User: How can a binder cover a site where exposed hydrophobic side chains lie among both positive and negative charges? My target is a bacterial DUF2695 domain-containing protein, and the binder is a nanobody.

Target sequence: MPSKEEKKRRQTIRKAIVKKQRAQELAQVPISGSDLKDLFAFVDKKLESAGCDHTMRHTLAFLEQRNLAKERIIAWLAEHDGYCDCEVIANVEEHWIEITGDQNA

Starting nanobody: QVQLVESGGGLVQPGGSLRLSCAASGFTSNLASMYWVRQAPGKGPEWLSHMIVFLGATKYTDSVKGRFTISRDNAKNTLYLQMNSLKPDDTAVYYCVALDFDDPDVLYWGQGTQVTVSS

Backbone model:
Amino acid sequence: MPSKEEKKRRQTIRKAIVKKQRAQELAQVPISGSDLKDLFAFVDKKLESAGCDHTMRHTLAFLEQRNLAKERIIAWLAEHDGYCDCEVIANVEEHWIEITGDQNA
Amino acid sequence: QVQLVESGGGLVQPGGSLRLSCAASGFTSNLASMYWVRQAPGKGPEWLSHMIVFLGATKYTDSVKGRFTISRDNAKNTLYLQMNSLKPDDTAVYYCVALDFDDPDVLYWGQGTQVTVSS
Repeated sequence: MPSKEEKKRRQTIRKAIVKKQRAQELAQVPISGSDLKDLFAFVDKKLESAGCDHTMRHTLAFLEQRNLAKERIIAWLAEHDGYCDCEVIANVEEHWIEITGDQNA
Repeated sequence: QVQLVESGGGLVQPGGSLRLSCAASGFTSNLASMYWVRQAPGKGPEWLSHMIVFLGATKYTDSVKGRFTISRDNAKNTLYLQMNSLKPDDTAVYYCVALDFDDPDVLYWGQGTQVTVSS
């Protein structure tokens, strides 16, 4: 059975690996955290008022308004299963919370 | 502006196959996404499949996954839906839909093509 010290050392190593992996994933995100947070809020508001039409039209409208790199960002969204506006909220926002943790509240 | 014209619908027996085509014309160089949507009598529209054009990335609803395949010939500006193992429940009008990169408030719809699956 591993000792109490050995269990603590293994947990410290595991935490460092997870932290490094999250930093690498954050470096691959093609949009600033503040713009991404604003994107989620914009799309969520549009979905509340109009529902989802299974397209990414509100996502595109936001990217156009902010003059952001549409192709790079859309590719990243699709990589994380965000093919339409409701998937951006349901899937990509969940991924964002995972790689930034839940302490950003 | 973009015009979409579907073709390839018809009457087919259960278990059969059809290939639908959607010819796009006009200012097609800036299409972001294309879709296949169907509407059966007395039902709401069902969004079957979509393609992010510049990626070629595709996604399907569960009811058609494994039976239908969306593809595109960029040189011809034509979207396809290959439909295999057709069932009576697939009977519907099938529409092609496109979303523009620069005008996301506008969806372009074709006129639709009828598919009937019956013995």

Model: It has to bury the greasy patches while leaving each charge a partner or access to water. At the start, CDR2 lies against target I74, A75 and Y83, while CDR3 covers target M56, R57 and L60 and reaches K70. All structures and outcomes here are computed from modelled interfaces, not measured.

Numbering runs sequentially along each chain, without an antibody scheme. Each mutant is built on and compared with the template, the best design so far.

User: What does I52L do in the binder's CDR2?

Model: It is predicted to be harmful. I52 sits against target M56, I74 and Y83, and with leucine no reliable binding pose emerges. The two are equal in size, so the position of the branch probably matters.

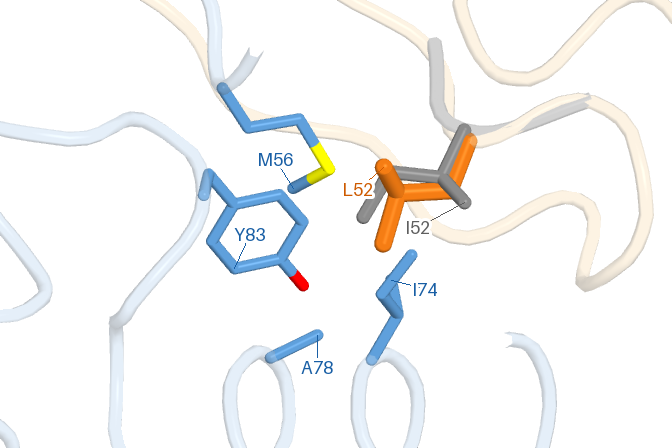
Binder swap I52L, with the old side chain gray, the new one orange, and target M56, I74, A78 and Y83 blue. Only one of the repeated predictions is pictured each time, with dashes for its possible hydrogen bonds; the text counts only contacts that most of the models share.

User: And L99M, in CDR3?

Model: That swap is predicted to be tolerated, with no clear change. Methionine keeps leucine's contacts with target M56, R57 and L60 and adds T55. Elsewhere, binder D105 gains a salt bridge to target R57, while binder F101 loses its backbone hydrogen bond to target K70. These may cancel out, and the template keeps leucine.

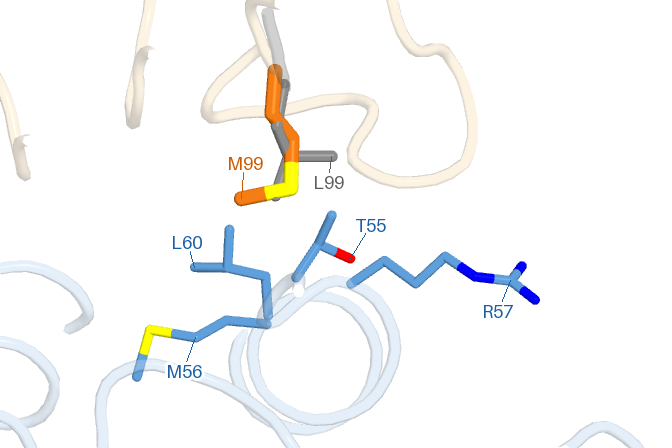
L99M beside target T55, M56, R57 and L60.

User: What about I52V with P104Q?

Model: A large predicted loss, with no dependable pose. Valine shortens the side chain facing target M56, I74 and Y83, and glutamine replaces a rigid proline resting on target R57, L60 and A61. Either poorer packing or a looser CDR3 could be responsible.

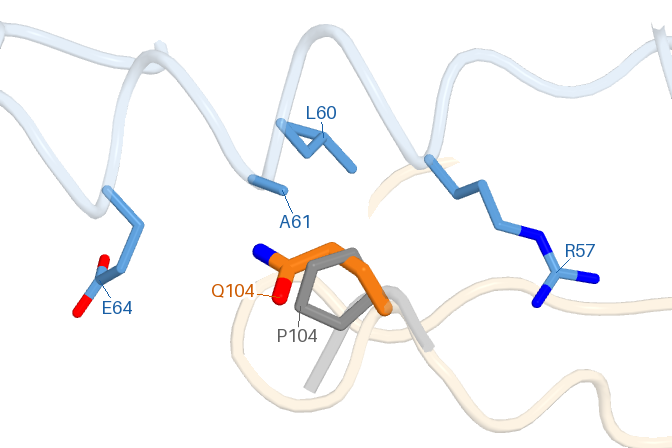
P104Q with target R57, L60, A61 and E64.

User: How do L55D and D105G fare together?

Model: They are predicted to be very damaging. L55 touches target A75, and the backbone of D105 hydrogen-bonds to target R57. The mutant has no convincing placement, perhaps because aspartate brings charge to a nonpolar contact, or because glycine lets the loop move too freely.

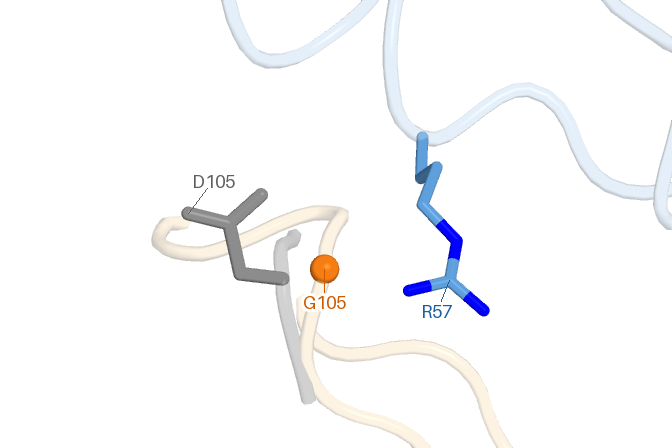
D105G near target R57, with the mutant laid onto the template's pose.

User: Suppose the swaps are K59E and D102Y?

Model: The predicted loss is large. K59 forms salt bridges with target D81 and E87 and leans on Y83, while binder D102 pairs with target K70, though it is also near the like-charged E64. The new pose is uncertain, but glutamate would face acids, and tyrosine cannot keep a salt bridge.

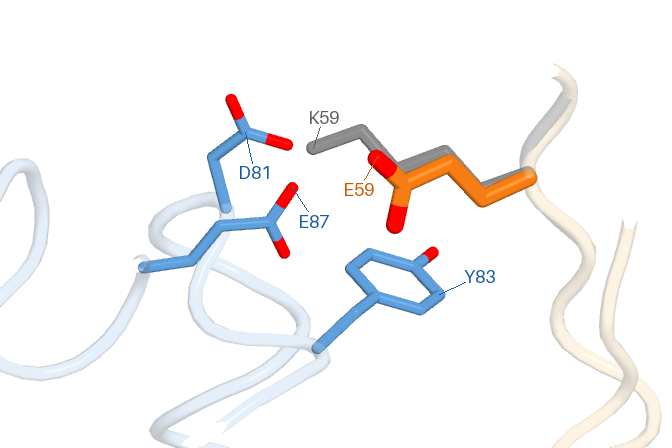
K59E overlaid on the template's pose, by target D81, Y83 and E87.

User: What happens with S33G and L99T?

Model: This pair is predicted to be very harmful, and it leaves the pose unresolved. S33 in CDR1 only grazes target M56, whereas L99 nestles against target M56, R57 and L60. The smaller, more polar threonine may cover that patch poorly, though glycine could also unsettle CDR1.

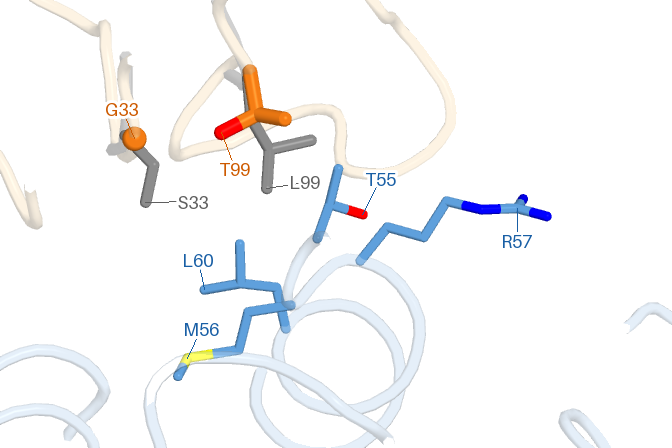
L99T and S33G alongside target T55, M56, R57 and L60.

User: And L55I with A57D, both in CDR2?

Model: A heavy predicted loss. Binder L55 meets target A75, and binder A57 lies against target Y83. No trustworthy pose shows what replaces those contacts. Burying a carboxylate against an aromatic ring could be costly, but isoleucine's different shape may contribute too.

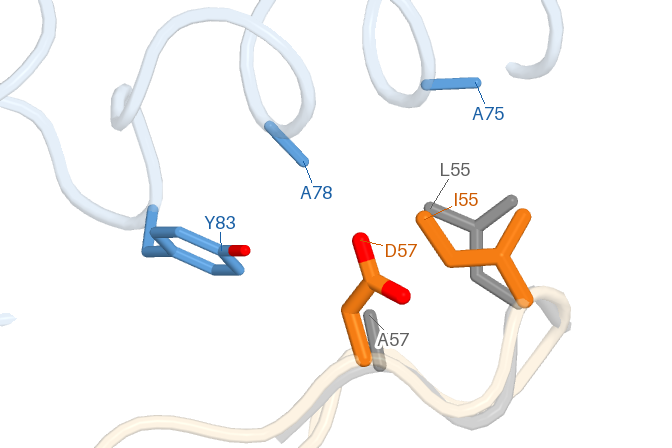
L55I and A57D with target A75, A78 and Y83.

User: What comes of F54V plus L107I?

Model: The combination is predicted to be strongly damaging, with no settled pose. F54 covers target E71 and I74, and L107 touches target T55 and R57. Valine may fall short of the helix that phenylalanine reaches, although its effect cannot be separated from the swap at 107.

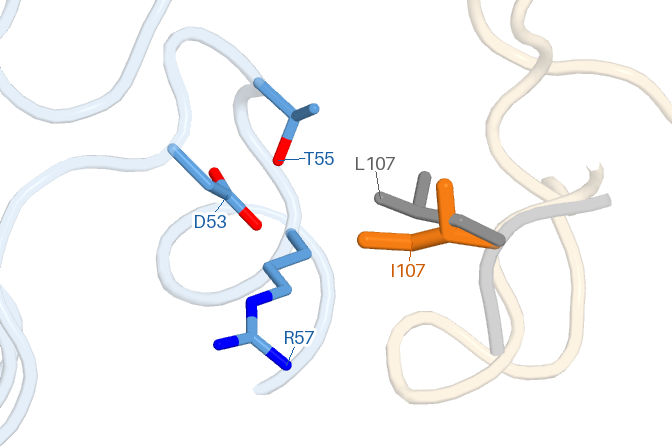
L107I near target D53, T55 and R57.

User: How about F54W with P104I?

Model: Here too the predicted loss is large, and the mutant cannot be placed reliably. Tryptophan might crowd target E71 and I74, while isoleucine gives up proline's backbone constraint beside target R57, L60 and A61. Staying hydrophobic at both positions seems insufficient.

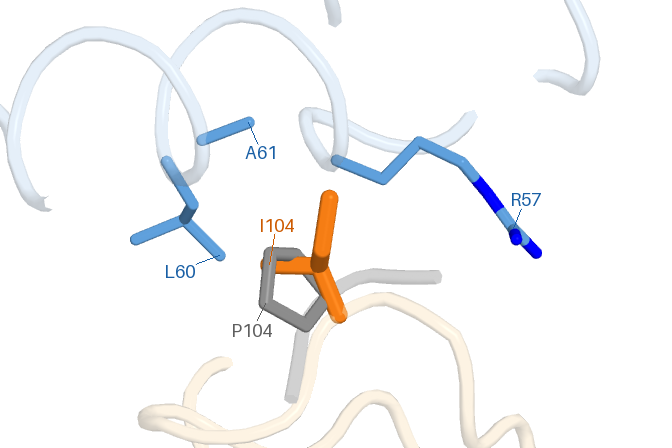
P104I beside target R57, L60 and A61.

User: And F54R with L55F?

Model: These are predicted to be very harmful. The original residues lie along the target helix bearing E71, I74 and A75. Arginine could in principle pair with target E71, but no credible pose supports that. Losing the ring at 54 or adding bulk at 55 may spoil the fit.

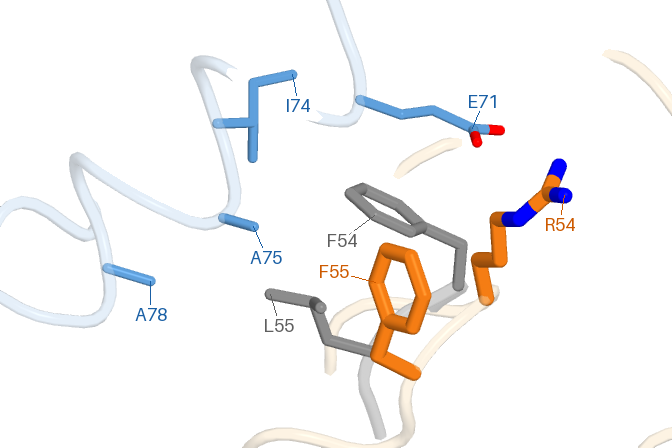
F54R and L55F superimposed on the template's pose, with target E71, I74, A75 and A78.

User: What does L31F do when combined with L99M?

Model: The pair is predicted to be advantageous and becomes the template. M99 touches target M56, R57 and L60, as leucine does, and neither residue at binder position 31 has a steady target contact. Binder F101 loses contact with target L60 and I74, and binder D102 is no longer close to target E64, which may ease repulsion.

Since L99M alone is neutral, the gain points to L31F, by itself or in concert with methionine. Its contacts do not explain why.

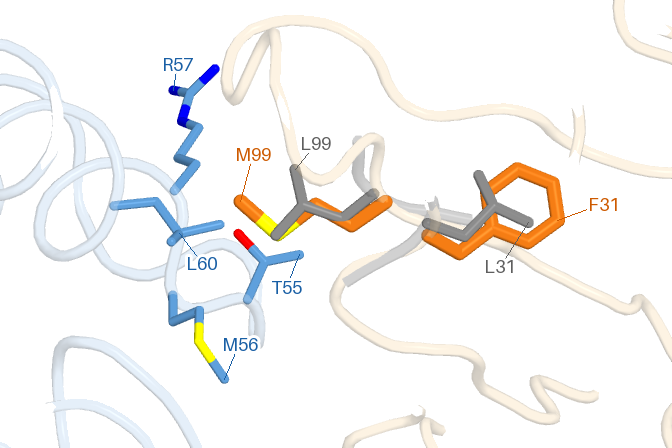
L99M and L31F, shown with target T55, M56, R57 and L60.

User: From there, what about M99D and D100W?

Model: A large predicted loss, without a dependable pose. Aspartate would put a charge where methionine meets target M56, R57 and L60, and the nearby arginine may not repay the cost of burying it. Binder D100 only brushes target L60, but a bulky tryptophan there could distort the loop.

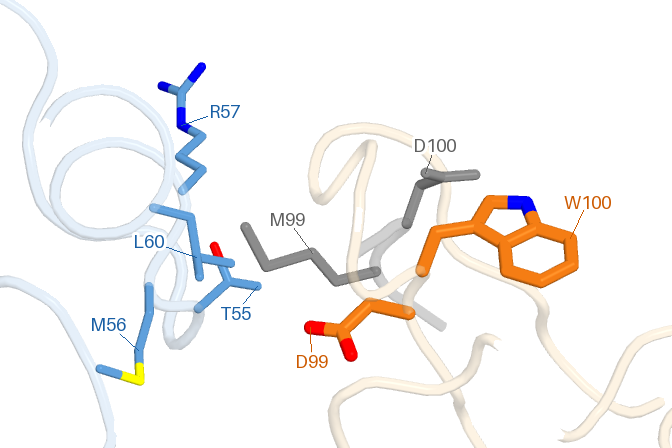
M99D and D100W near target T55, M56, R57 and L60.

User: How does Y35F with D105Y turn out?

Model: It is predicted to be helpful, and both swaps join the template. F35 keeps tyrosine's contact with target T55. D105 hardly reaches target R57 in the outgoing template, whereas Y105 lies against target R57, H58 and A61 and hydrogen-bonds to H58. Binder M99 also picks up target T55. The broader contact at 105 is a plausible cause, though neither swap is tested alone.

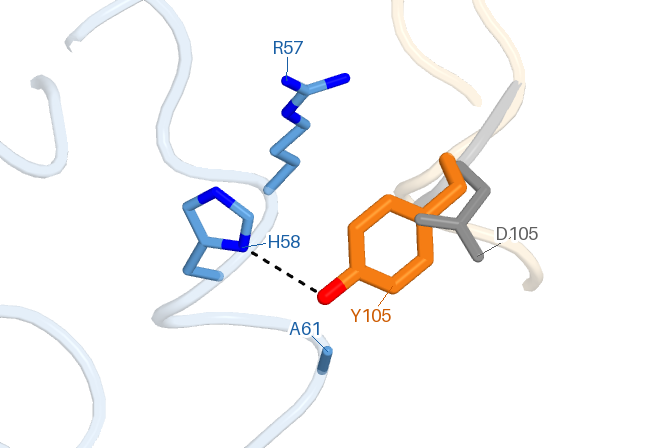
D105Y with target R57, H58 and A61.

User: What if A57M is paired with Y105D?

Model: That is predicted to be very damaging. Binder M57 keeps alanine's contact with target Y83 and adds A78. D105 forms a salt bridge with target R57 but gives up tyrosine's packing and its hydrogen bond to target H58. This suggests that the ring is worth more than an exposed charge pair, although methionine may carry its own cost.

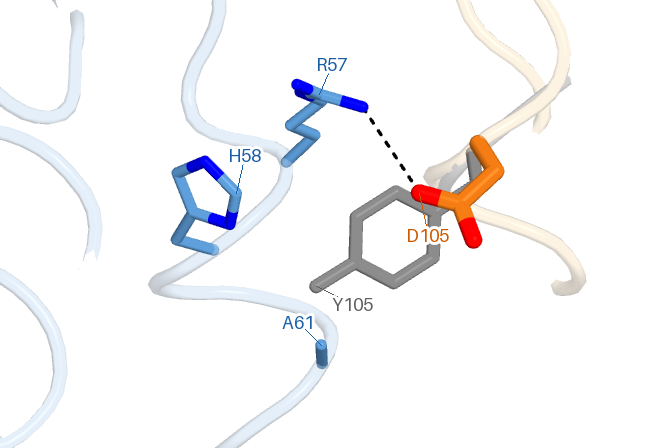
Y105D beside target R57, H58 and A61.

User: And L55T with M99R?

Model: The predicted loss is severe, and the pose is uncertain. Threonine offers target A75 less nonpolar surface than leucine. M99 rests on target T55, M56 and R57, so arginine would probably bring a positive charge up against another.

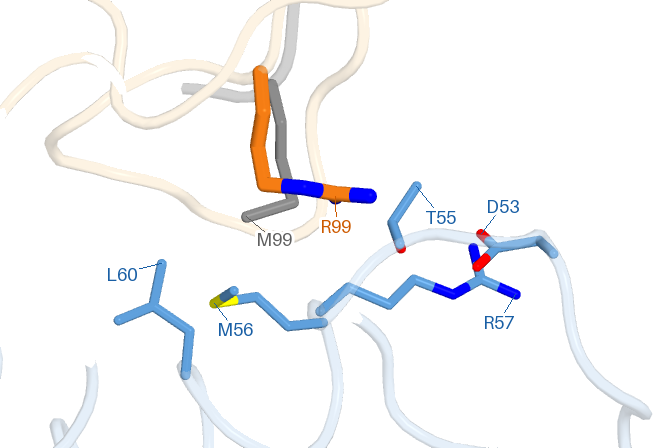
M99R laid onto the template's pose, among target D53, T55, M56, R57 and L60.

User: What about F54Y and T58Y?

Model: Together they are predicted to be very harmful, leaving no clear pose. F54Y adds just a hydroxyl to the ring on target E71 and I74, while T58Y enlarges a residue that scarcely meets target Y83. The hydroxyl or the bulk might disturb CDR2, but the contacts do not settle it.

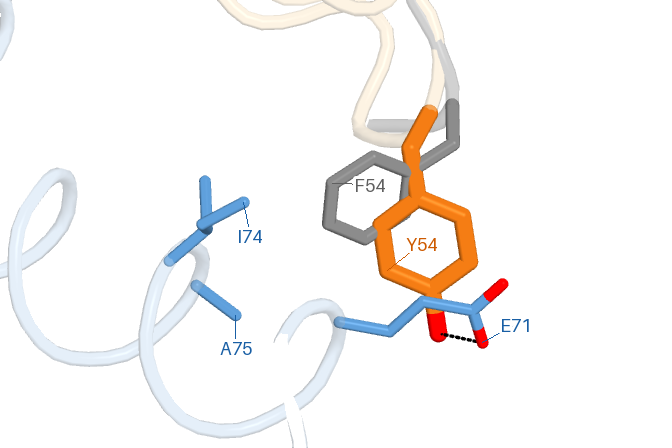
F54Y with target E71, I74 and A75.

User: How do F35G and K59P fare?

Model: They bring a large predicted loss, with no reliable placement. Glycine removes the ring touching target T55. Proline removes the charge paired with target D81 and E87, and may also strain the binder's backbone. Either could be enough.

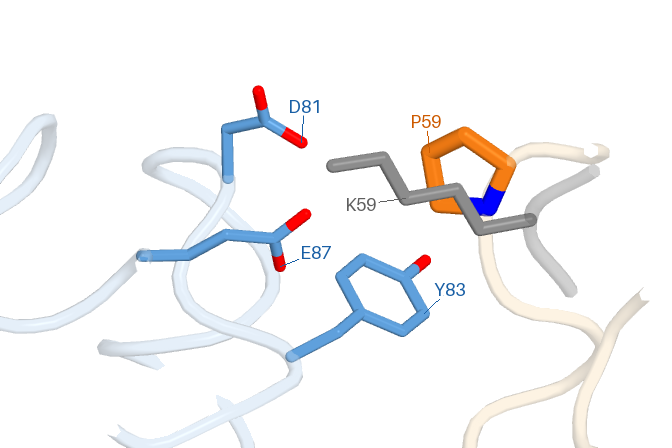
K59P set onto the template's pose, near target D81, Y83 and E87.

User: What does A32Y do in CDR1?

Model: It gives a predicted gain and is carried forward. A32 only skims target L60, and Y32 has no consistent target contact. Binder I52 and M99 both lose contact with target M56, and binder F101 no longer rests on target K70. These changes do not explain the gain; tyrosine may act indirectly by shaping the loops.

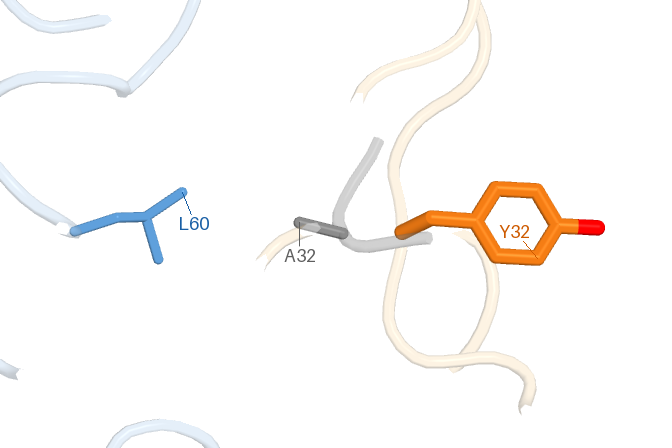
A32Y shown with target L60.

User: Which design is best overall?

Model: The one carrying L31F, A32Y, Y35F, L99M and D105Y. It shows a large predicted gain over the start, and its interface is modelled with confidence. In this complex, binder F31 does reach the target, lying against K70, E71 and I74.

Final nanobody: QVQLVESGGGLVQPGGSLRLSCAASGFTSNFYSMFWVRQAPGKGPEWLSHMIVFLGATKYTDSVKGRFTISRDNAKNTLYLQMNSLKPDDTAVYYCVAMDFDDPYVLYWGQGTQVTVSS

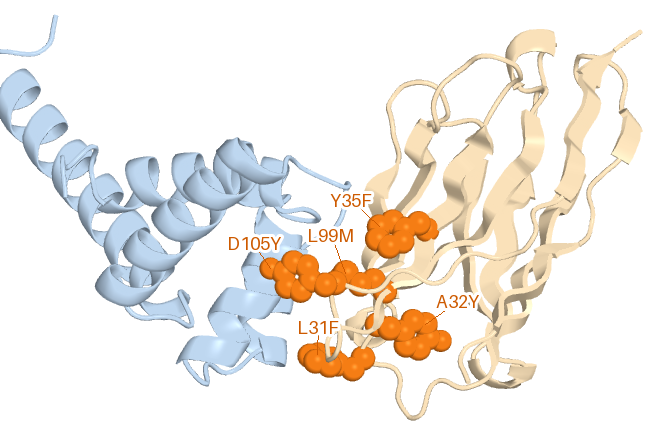
The whole final complex, with the target pale blue, the binder pale orange, and side chains that differ from the start as orange spheres.

User: So what does this target want from a binder?

Model: The predictions favor closely fitted nonpolar side chains flanked by complementary charges. Binder F31, I52, F54 and F101 gather around target I74, with binder L55 on target A75. Binder H50, I52, A57 and K59 surround target Y83, and H50 hydrogen-bonds to its backbone. Binder F35 and W47 cover target T55 and H54, respectively.

In CDR3, they favor methionine or leucine at 99 and proline at 104 against target L60, and a tyrosine at 105 that can both pack and hydrogen-bond at target H58. Binder K59 supplies a positive charge for target D81 and E87, and binder D102 a negative one for target K70. Tyrosine at 32 is favored without a steady contact.

The predictions argue against even the modest reshaping of I52 to leucine. They also disfavor mutants that replace F54, L55, K59 or P104, or put a polar or charged residue at 99, though those warnings come from paired swaps and are less certain for any single position.